The target is endoribonuclease YbeY from Rickettsiaceae.

Target sequence: MKITVEIAFAEQEWDSYPEINKKQISLVVSDIMQRYKNFAKVQEFELSVLLTNNKQMQDLNKKFRQKDATTNVLSFSDVPIHWEQILEFEPYLDYMYLGDVAFGYETIKAEAAVAGIKFMDHFVHLLIHSILHLIGYDHMDDHSATIMQDLEIEILKRFSIASPY

Starting minibinder: LIEGLLDLLGDDEKDISVLGYIAIYLNVVEENKDKDVDDVIEEIKNQLKEHFEKRIKHRKGKGELKKRFKKLLKKLLDFFREEIIKERQ

Computed backbone of the complex, before any changes:
Amino acid sequence: MKITVEIAFAEQEWDSYPEINKKQISLVVSDIMQRYKNFAKVQEFELSVLLTNNKQMQDLNKKFRQKDATTNVLSFSDVPIHWEQILEFEPYLDYMYLGDVAFGYETIKAEAAVAGIKFMDHFVHLLIHSILHLIGYDHMDDHSATIMQDLEIEILKRFSIASPY
Amino acid sequence: LIEGLLDLLGDDEKDISVLGYIAIYLNVVEENKDKDVDDVIEEIKNQLKEHFEKRIKHRKGKGELKKRFKKLLKKLLDFFREEIIKERQ
């Protein structure tokens, strides 16, 4: 399985975290996608990642969510599935584009500080969270939220990160 | 950059990998700071086309998607050219 990451740094403060790179993101994506036997057969997945600031997150949130406010992460899925049907989905085996994800530095840093956790641990959690959204997970009700959170906790353990829940 | 790009796209371009296009622009500009603007734009064009063709490889209605992309591509390249010129001032 090959993971292609198009990553853009649109906020200089992200330079403080050289651990955030194509290799790290590829490892997280690969770990998630290999959990599903149908996705594990795909030769290549691709996603785009924008590491930006609150102003640009606000612009994106306003355009695509009709919310004139900043946020920590935005996911734009290119995969037309819902999590309940993920194992029934028949992927193209040569290549699939997962979608786009944007991260807002200032909100993520503030959230980590308030929670008393490391910035990198919070970022990896949000990265996992965003990838699960790309493949059709949601938290619109208590049932879907529990399923998604339990999976996030399981994946975080593989990266030696304590449950945030 | 992002606000200007979002204004360019309007409401009917919601199916586009906007963040992928931003990533291509930013990376090509960073890697080619010393090159002529025309050469930078040609490289952006080639990478946008490659990205688009990969994304739609298995999509239905490729003809319509290609028509929409062709119109969008000209707008994107004009917008990106203006951004490069502004940054070099």

The structures here were computed rather than measured, so every effect on binding is a prediction.

## Mutant 1

The binder received I2N, L19F, G20L and R55S. I2 had touched target Q56 and L60, while G20 had only grazed the target. L19 had nestled among target L50, L60, F76, V101 and A102, its backbone hydrogen-bonded to D100. R55 had paired with target D78 and rested on Y97.

Predicted affinity fell relative to the parent, the best design so far. L20 reached target E6, but N2 and S55 largely lost contact, and F19 lost the hydrogen bond. Any of these losses could have contributed.

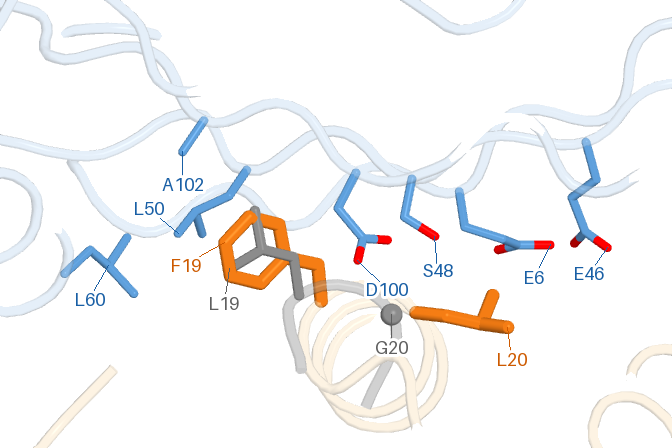
L19F and G20L near target E6, L50, L60 and D100, with old side chains gray, new ones orange and target residues blue. Only one of the repeated predictions is pictured each time, with dashes for its possible hydrogen bonds; the text counts only contacts that most of the models share.

## Mutant 2

The mutations were I2T, D11Y, A23I and K54M. A23 had touched only target E6, and D11 had skimmed K63. K54 had formed salt bridges with target E44 and E46 and leaned on Y95.

These changes seemed to raise predicted affinity, and the mutant became the parent. I23 spread across target E6, A8, S48, V49 and L50. Covering this strand surface with a larger nonpolar group plausibly outweighed the salt bridges M54 gave up. Neither T2 nor Y11 made lasting contact.

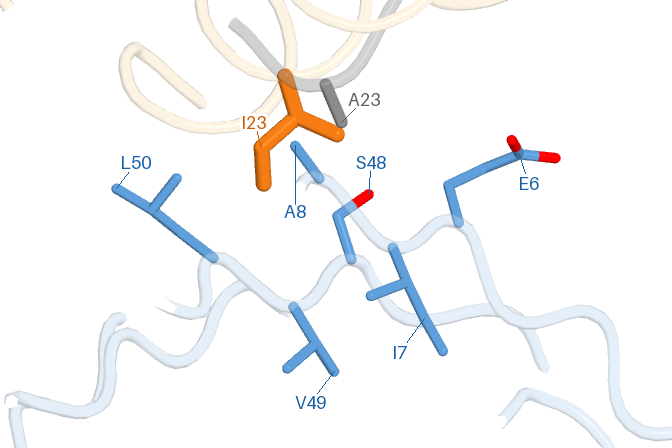
A23I beside target E6, A8, S48, V49 and L50.

## Mutant 3

Next came L6A, D7E, V18A and R55M. L6 had lain against target D59 and L60, V18 against F64, and D7 near K63. R55 had bridged to target D78 and D100.

The mutant was predicted to grip more loosely than the parent. A6 touched target K63 and F64 instead, A18 scarcely reached F64, and M55 kept only Y97. Shortening the leucine and valine probably left the target's helix less well covered.

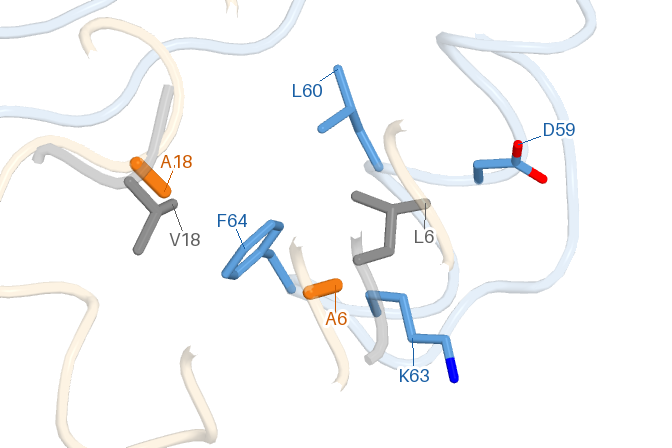
L6A and V18A with target D59, L60, K63 and F64.

## Mutant 4

This mutant combined L6N, G10N, L26M and R55K. L6 had covered target L60, G10 had brushed K63, L26 had touched A8, and R55 had paired with D78 and D100.

It underperformed the parent in the prediction. M26 extended to target A10, but K55 formed neither salt bridge despite its charge. N6 hydrogen-bonded to the backbone of target D59 and left L60, probably a poor exchange for nonpolar contact.

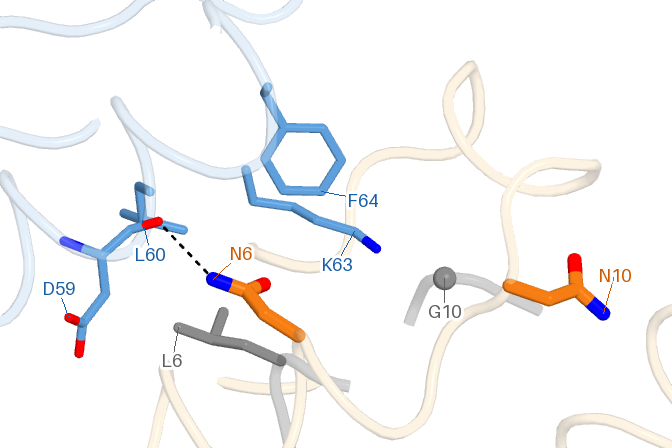
L6N and G10N near target D59, L60 and K63.

## Mutant 5

The mutations were L1T, D7N, V18L and R55I. L1 and D7 had been marginal contacts, V18 had met target F64, and R55 had engaged D78, D100 and Y97.

The computed verdict was probably no real difference, so the parent stayed. I55 retained only target Y97, while binder L18 and L19 gained backbone hydrogen bonds to D100, and binder S17 engaged Y97. These gains may have offset the lost salt bridges, which were apparently not indispensable.

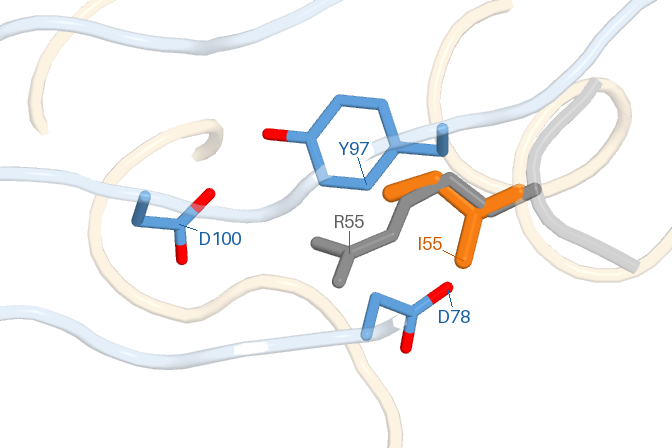
R55I with target D78, Y97 and D100.

## Mutant 6

L1M, I23V and H58R were made together. L1 had skimmed target Q56, I23 had covered the strands around A8 and L50, and H58 had hydrogen-bonded to Y92 and D94.

Predicted affinity was maintained, and the parent was kept. V23 preserved the strand contacts except target V49, suggesting that a smaller branched side chain sufficed. R58 still lay against target Y92, without the hydrogen bonds.

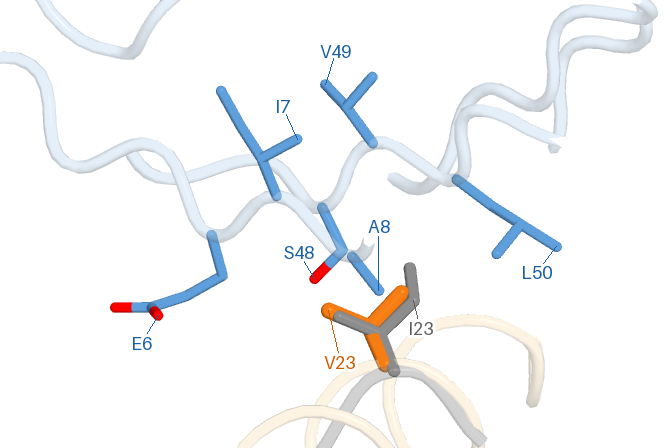
I23V beside target E6, A8, S48, V49 and L50.

## Mutant 7

This mutant carried L1Y, L6D and R55Y. L1 had been near target Q56, L6 against D59 and L60, and R55 paired with D78 and D100.

The set appeared to lower predicted affinity. Y55 hydrogen-bonded to target D78, and D6 formed a salt bridge with K63 but abandoned L60. An exposed ion pair competes with water, and may have repaid little of the lost hydrophobic packing.

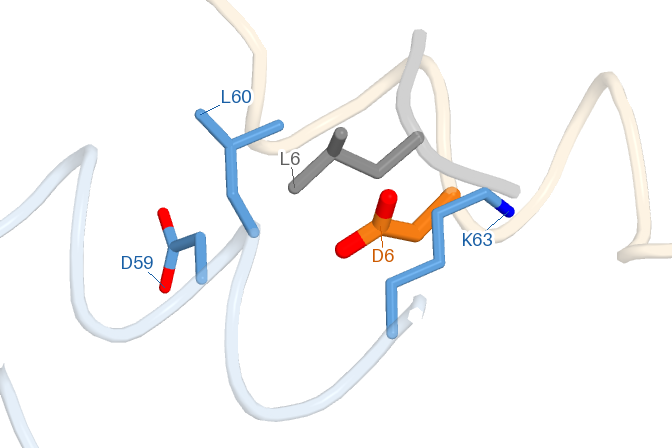
L6D with target D59, L60 and K63.

## Mutant 8

The mutations were G10E, I23V, E53N and R59F. G10 and E53 had made little or no contact, I23 had sat on the target's strands, and R59 had paired with target D78.

The modelled grip was looser than the parent's. V23 stayed in place, but F59 lost the salt bridge, and binder K57 and H58 let go of target D94. Since valine had been tolerated before, weakened contacts with these acidic loops were the likelier cause.

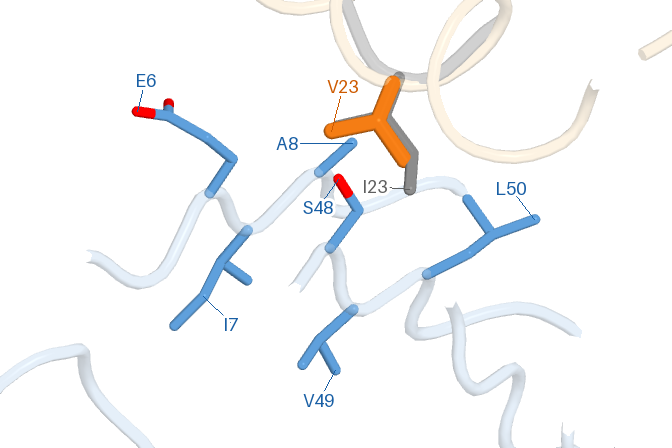
I23V with target E6, I7, A8, S48 and L50.

## Mutant 9

Here L1F, S17F, I23V and E87L were combined. L1 had brushed target Q56, S17 had hydrogen-bonded to D100, I23 had covered the strands, and E87 had no stable contact.

The mutant matched the parent in predicted binding and was not kept. F17 lost the hydrogen bond, and binder K57 lost target D94. New contacts from binder T2, L9 and G10 to target D59 and K63 may have compensated.

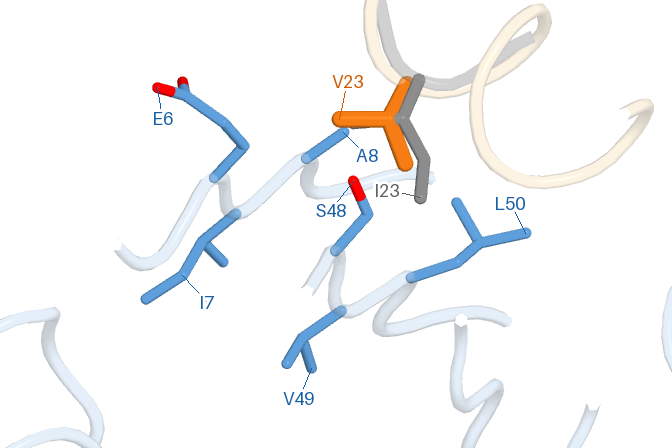
I23V near target E6, A8, S48 and L50.

## Mutant 10

The binder received D15L, L19P, I23L and R55Y. L19 had occupied the hydrophobic patch around target L50 and F76, with I23 alongside. D15 had grazed target D78, R55's salt-bridge partner.

The prediction pointed to a large loss of affinity. No reliable bound arrangement emerged, so contacts could not explain it. Proline was a suspect, since it lacks leucine's reach and a backbone NH.

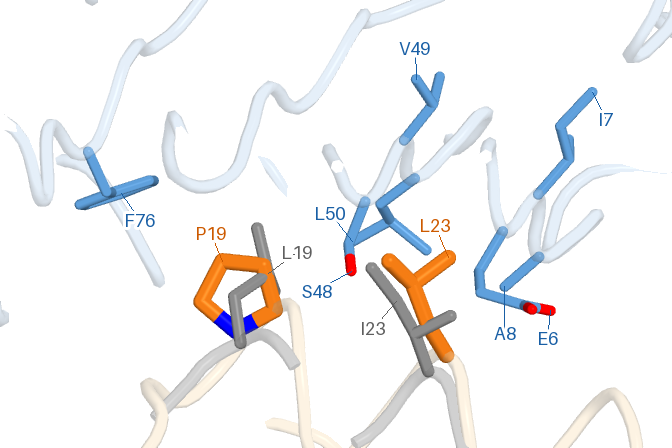
I23L and L19P with target E6, A8, L50 and F76.

## Mutant 11

The mutations were I23V, M54R and R68S. I23 had lain on the target's strands, M54 had touched only target Y95, and R68 had no steady partner.

Predicted affinity increased, making this the new parent. R54 kept target Y95 and added a salt bridge to E46, while the backbones of binder S17 and L19 bonded to target D78 and D100. With I23V present in earlier neutral mutants, arginine was the likeliest contributor, offering both a long aliphatic stem and a positive tip.

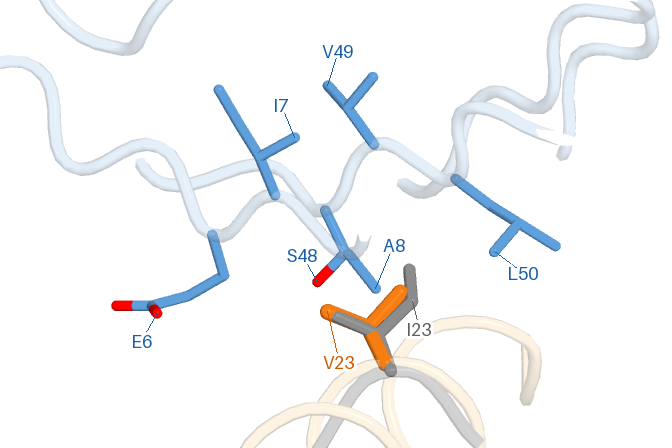
I23V facing target E6, A8, S48 and L50.

## Mutant 12

This mutant combined L1E, L9F, L19K and K57P. L1 had touched target Q56, L9 had skimmed F64, L19 had filled the hydrophobic patch, and K57 had paired with D94.

These changes seemed to leave predicted affinity far lower, and the binder could not be placed with confidence. Burying lysine's charge among nonpolar residues would be costly, although proline could also have distorted the binder's third helix.

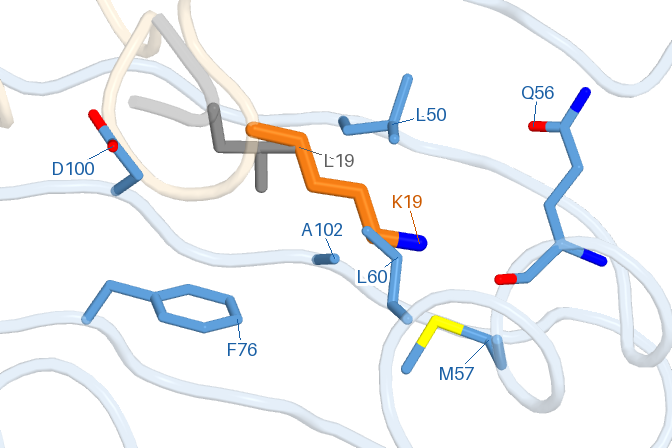
L19K, overlaid on the parent's pose, among target L50, L60, F76 and A102.

## Mutant 13

Next came D7E, I16K, H51M and R55E. D7 had paired with target K63, and I16 had brushed D78. H51 and R55 had both rested on target Y97, with R55 also bridging to D78.

The mutant was expected to grip far more loosely, and no dependable complex was obtained. Glutamate at 55 may have been repelled by target D78, a harsher change than simply removing the positive charge.

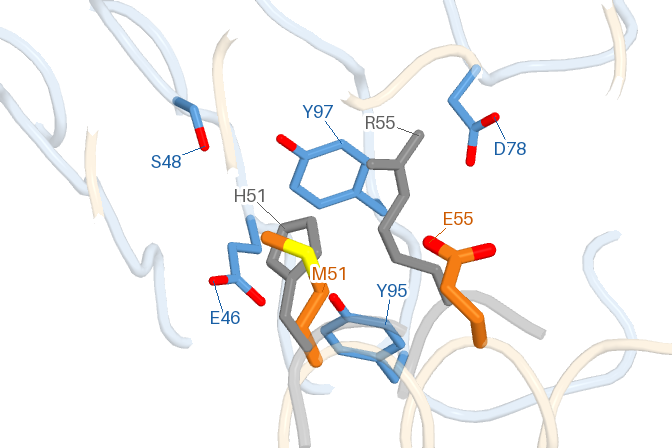
R55E and H51M near target E46, D78, Y95 and Y97.

## Mutant 14

The mutations were L6Q, H51N and R54M. L6 had touched target D59, L60 and K63, H51 had leaned on Y97, and R54 had paired with E46.

The mutant fell short of the parent in predicted binding. Q6 and N51 made only glancing contact, and M54 kept target Y95 without the salt bridge. This fitted a preference for leucine at 6 and arginine at 54, though neither was tested alone.

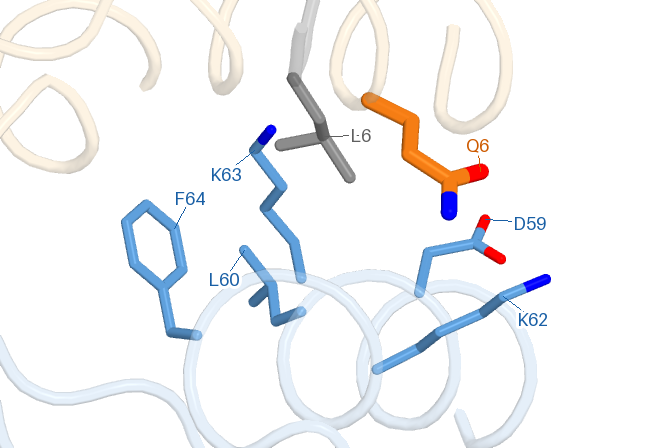
L6Q with target D59, L60, K62 and K63.

## Mutant 15

N27M, R55N and K57R were introduced together. N27 had hydrogen-bonded to the backbone of target I7, while R55 and K57 had paired with target D78 and D94, respectively.

The computed outcome was probably a large loss of affinity. R57 preserved its salt bridge, but N55 lost target D78, as did the backbone of binder S17. M27 could not replace asparagine's hydrogen bond to the strand. Losing these separate polar anchors together may explain the size of the drop.

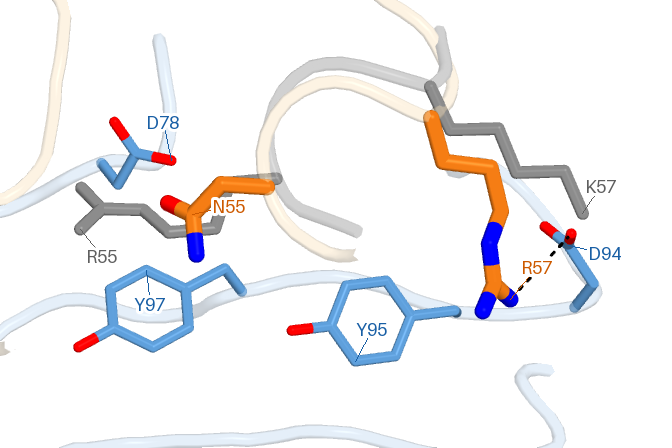
R55N and K57R with target D78, D94, Y95 and Y97.

## Mutant 16

The mutations were I16M, G20S, Y21F and G61N. I16 had grazed target D78, and G20's backbone had hydrogen-bonded to D100. Y21 and G61 had no lasting contacts.

Predicted affinity rose, and the mutant replaced the parent. The mutated residues' contacts were essentially unchanged and did not explain the gain. Elsewhere, binder S17 added a hydrogen bond to target D78, and R54 reached E44, perhaps reflecting a subtle change in seating.

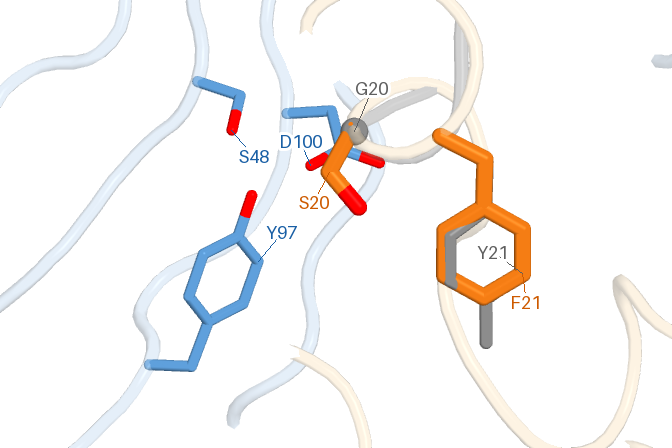
G20S and Y21F near target S48, Y97 and D100.

## What the predictions favored

Mutant 16 was the best overall, with far stronger predicted binding than the start. It carried I2T, D11Y, I16M, G20S, Y21F, A23V, K54R, G61N and R68S.

Final sequence: LTEGLLDLLGYDEKDMSVLSFIVIYLNVVEENKDKDVDDVIEEIKNQLKEHFERRIKHRKNKGELKKSFKKLLKKLLDFFREEIIKERQ

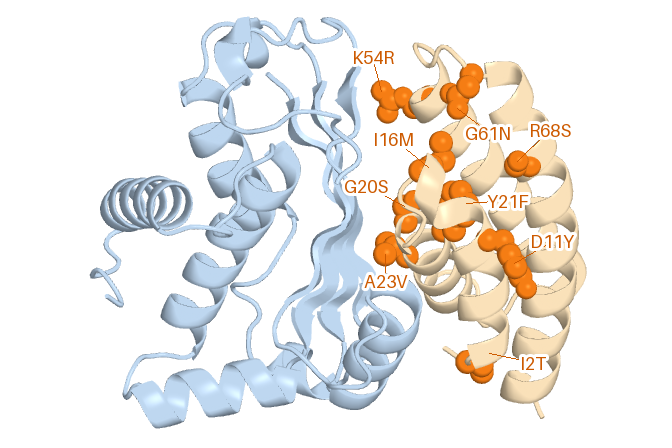
The final complex, with the target pale blue, the binder pale orange and side chains differing from the start as orange spheres.

Because mutations always came in groups, these preferences remain inferences. The predictions favored a nonpolar center: binder L19 against target L50, L60 and F76, L6 against the helix bearing L60, and valine or isoleucine at 23 over the strands near A8.

Around it, they favored polar anchors. Binder residues 17 to 20 hydrogen-bonded to target D100, and N27 to the backbone of I7, while H51 rested on Y97. Positive side chains suited the acidic rim, with binder R54 meeting target E44 and E46, R55 and R59 meeting D78, and K57 meeting D94.

The changes to avoid were small or polar residues at binder position 6, and phenylalanine, proline or lysine at 19. Replacing R55 was also risky, as only the isoleucine mutant maintained predicted affinity.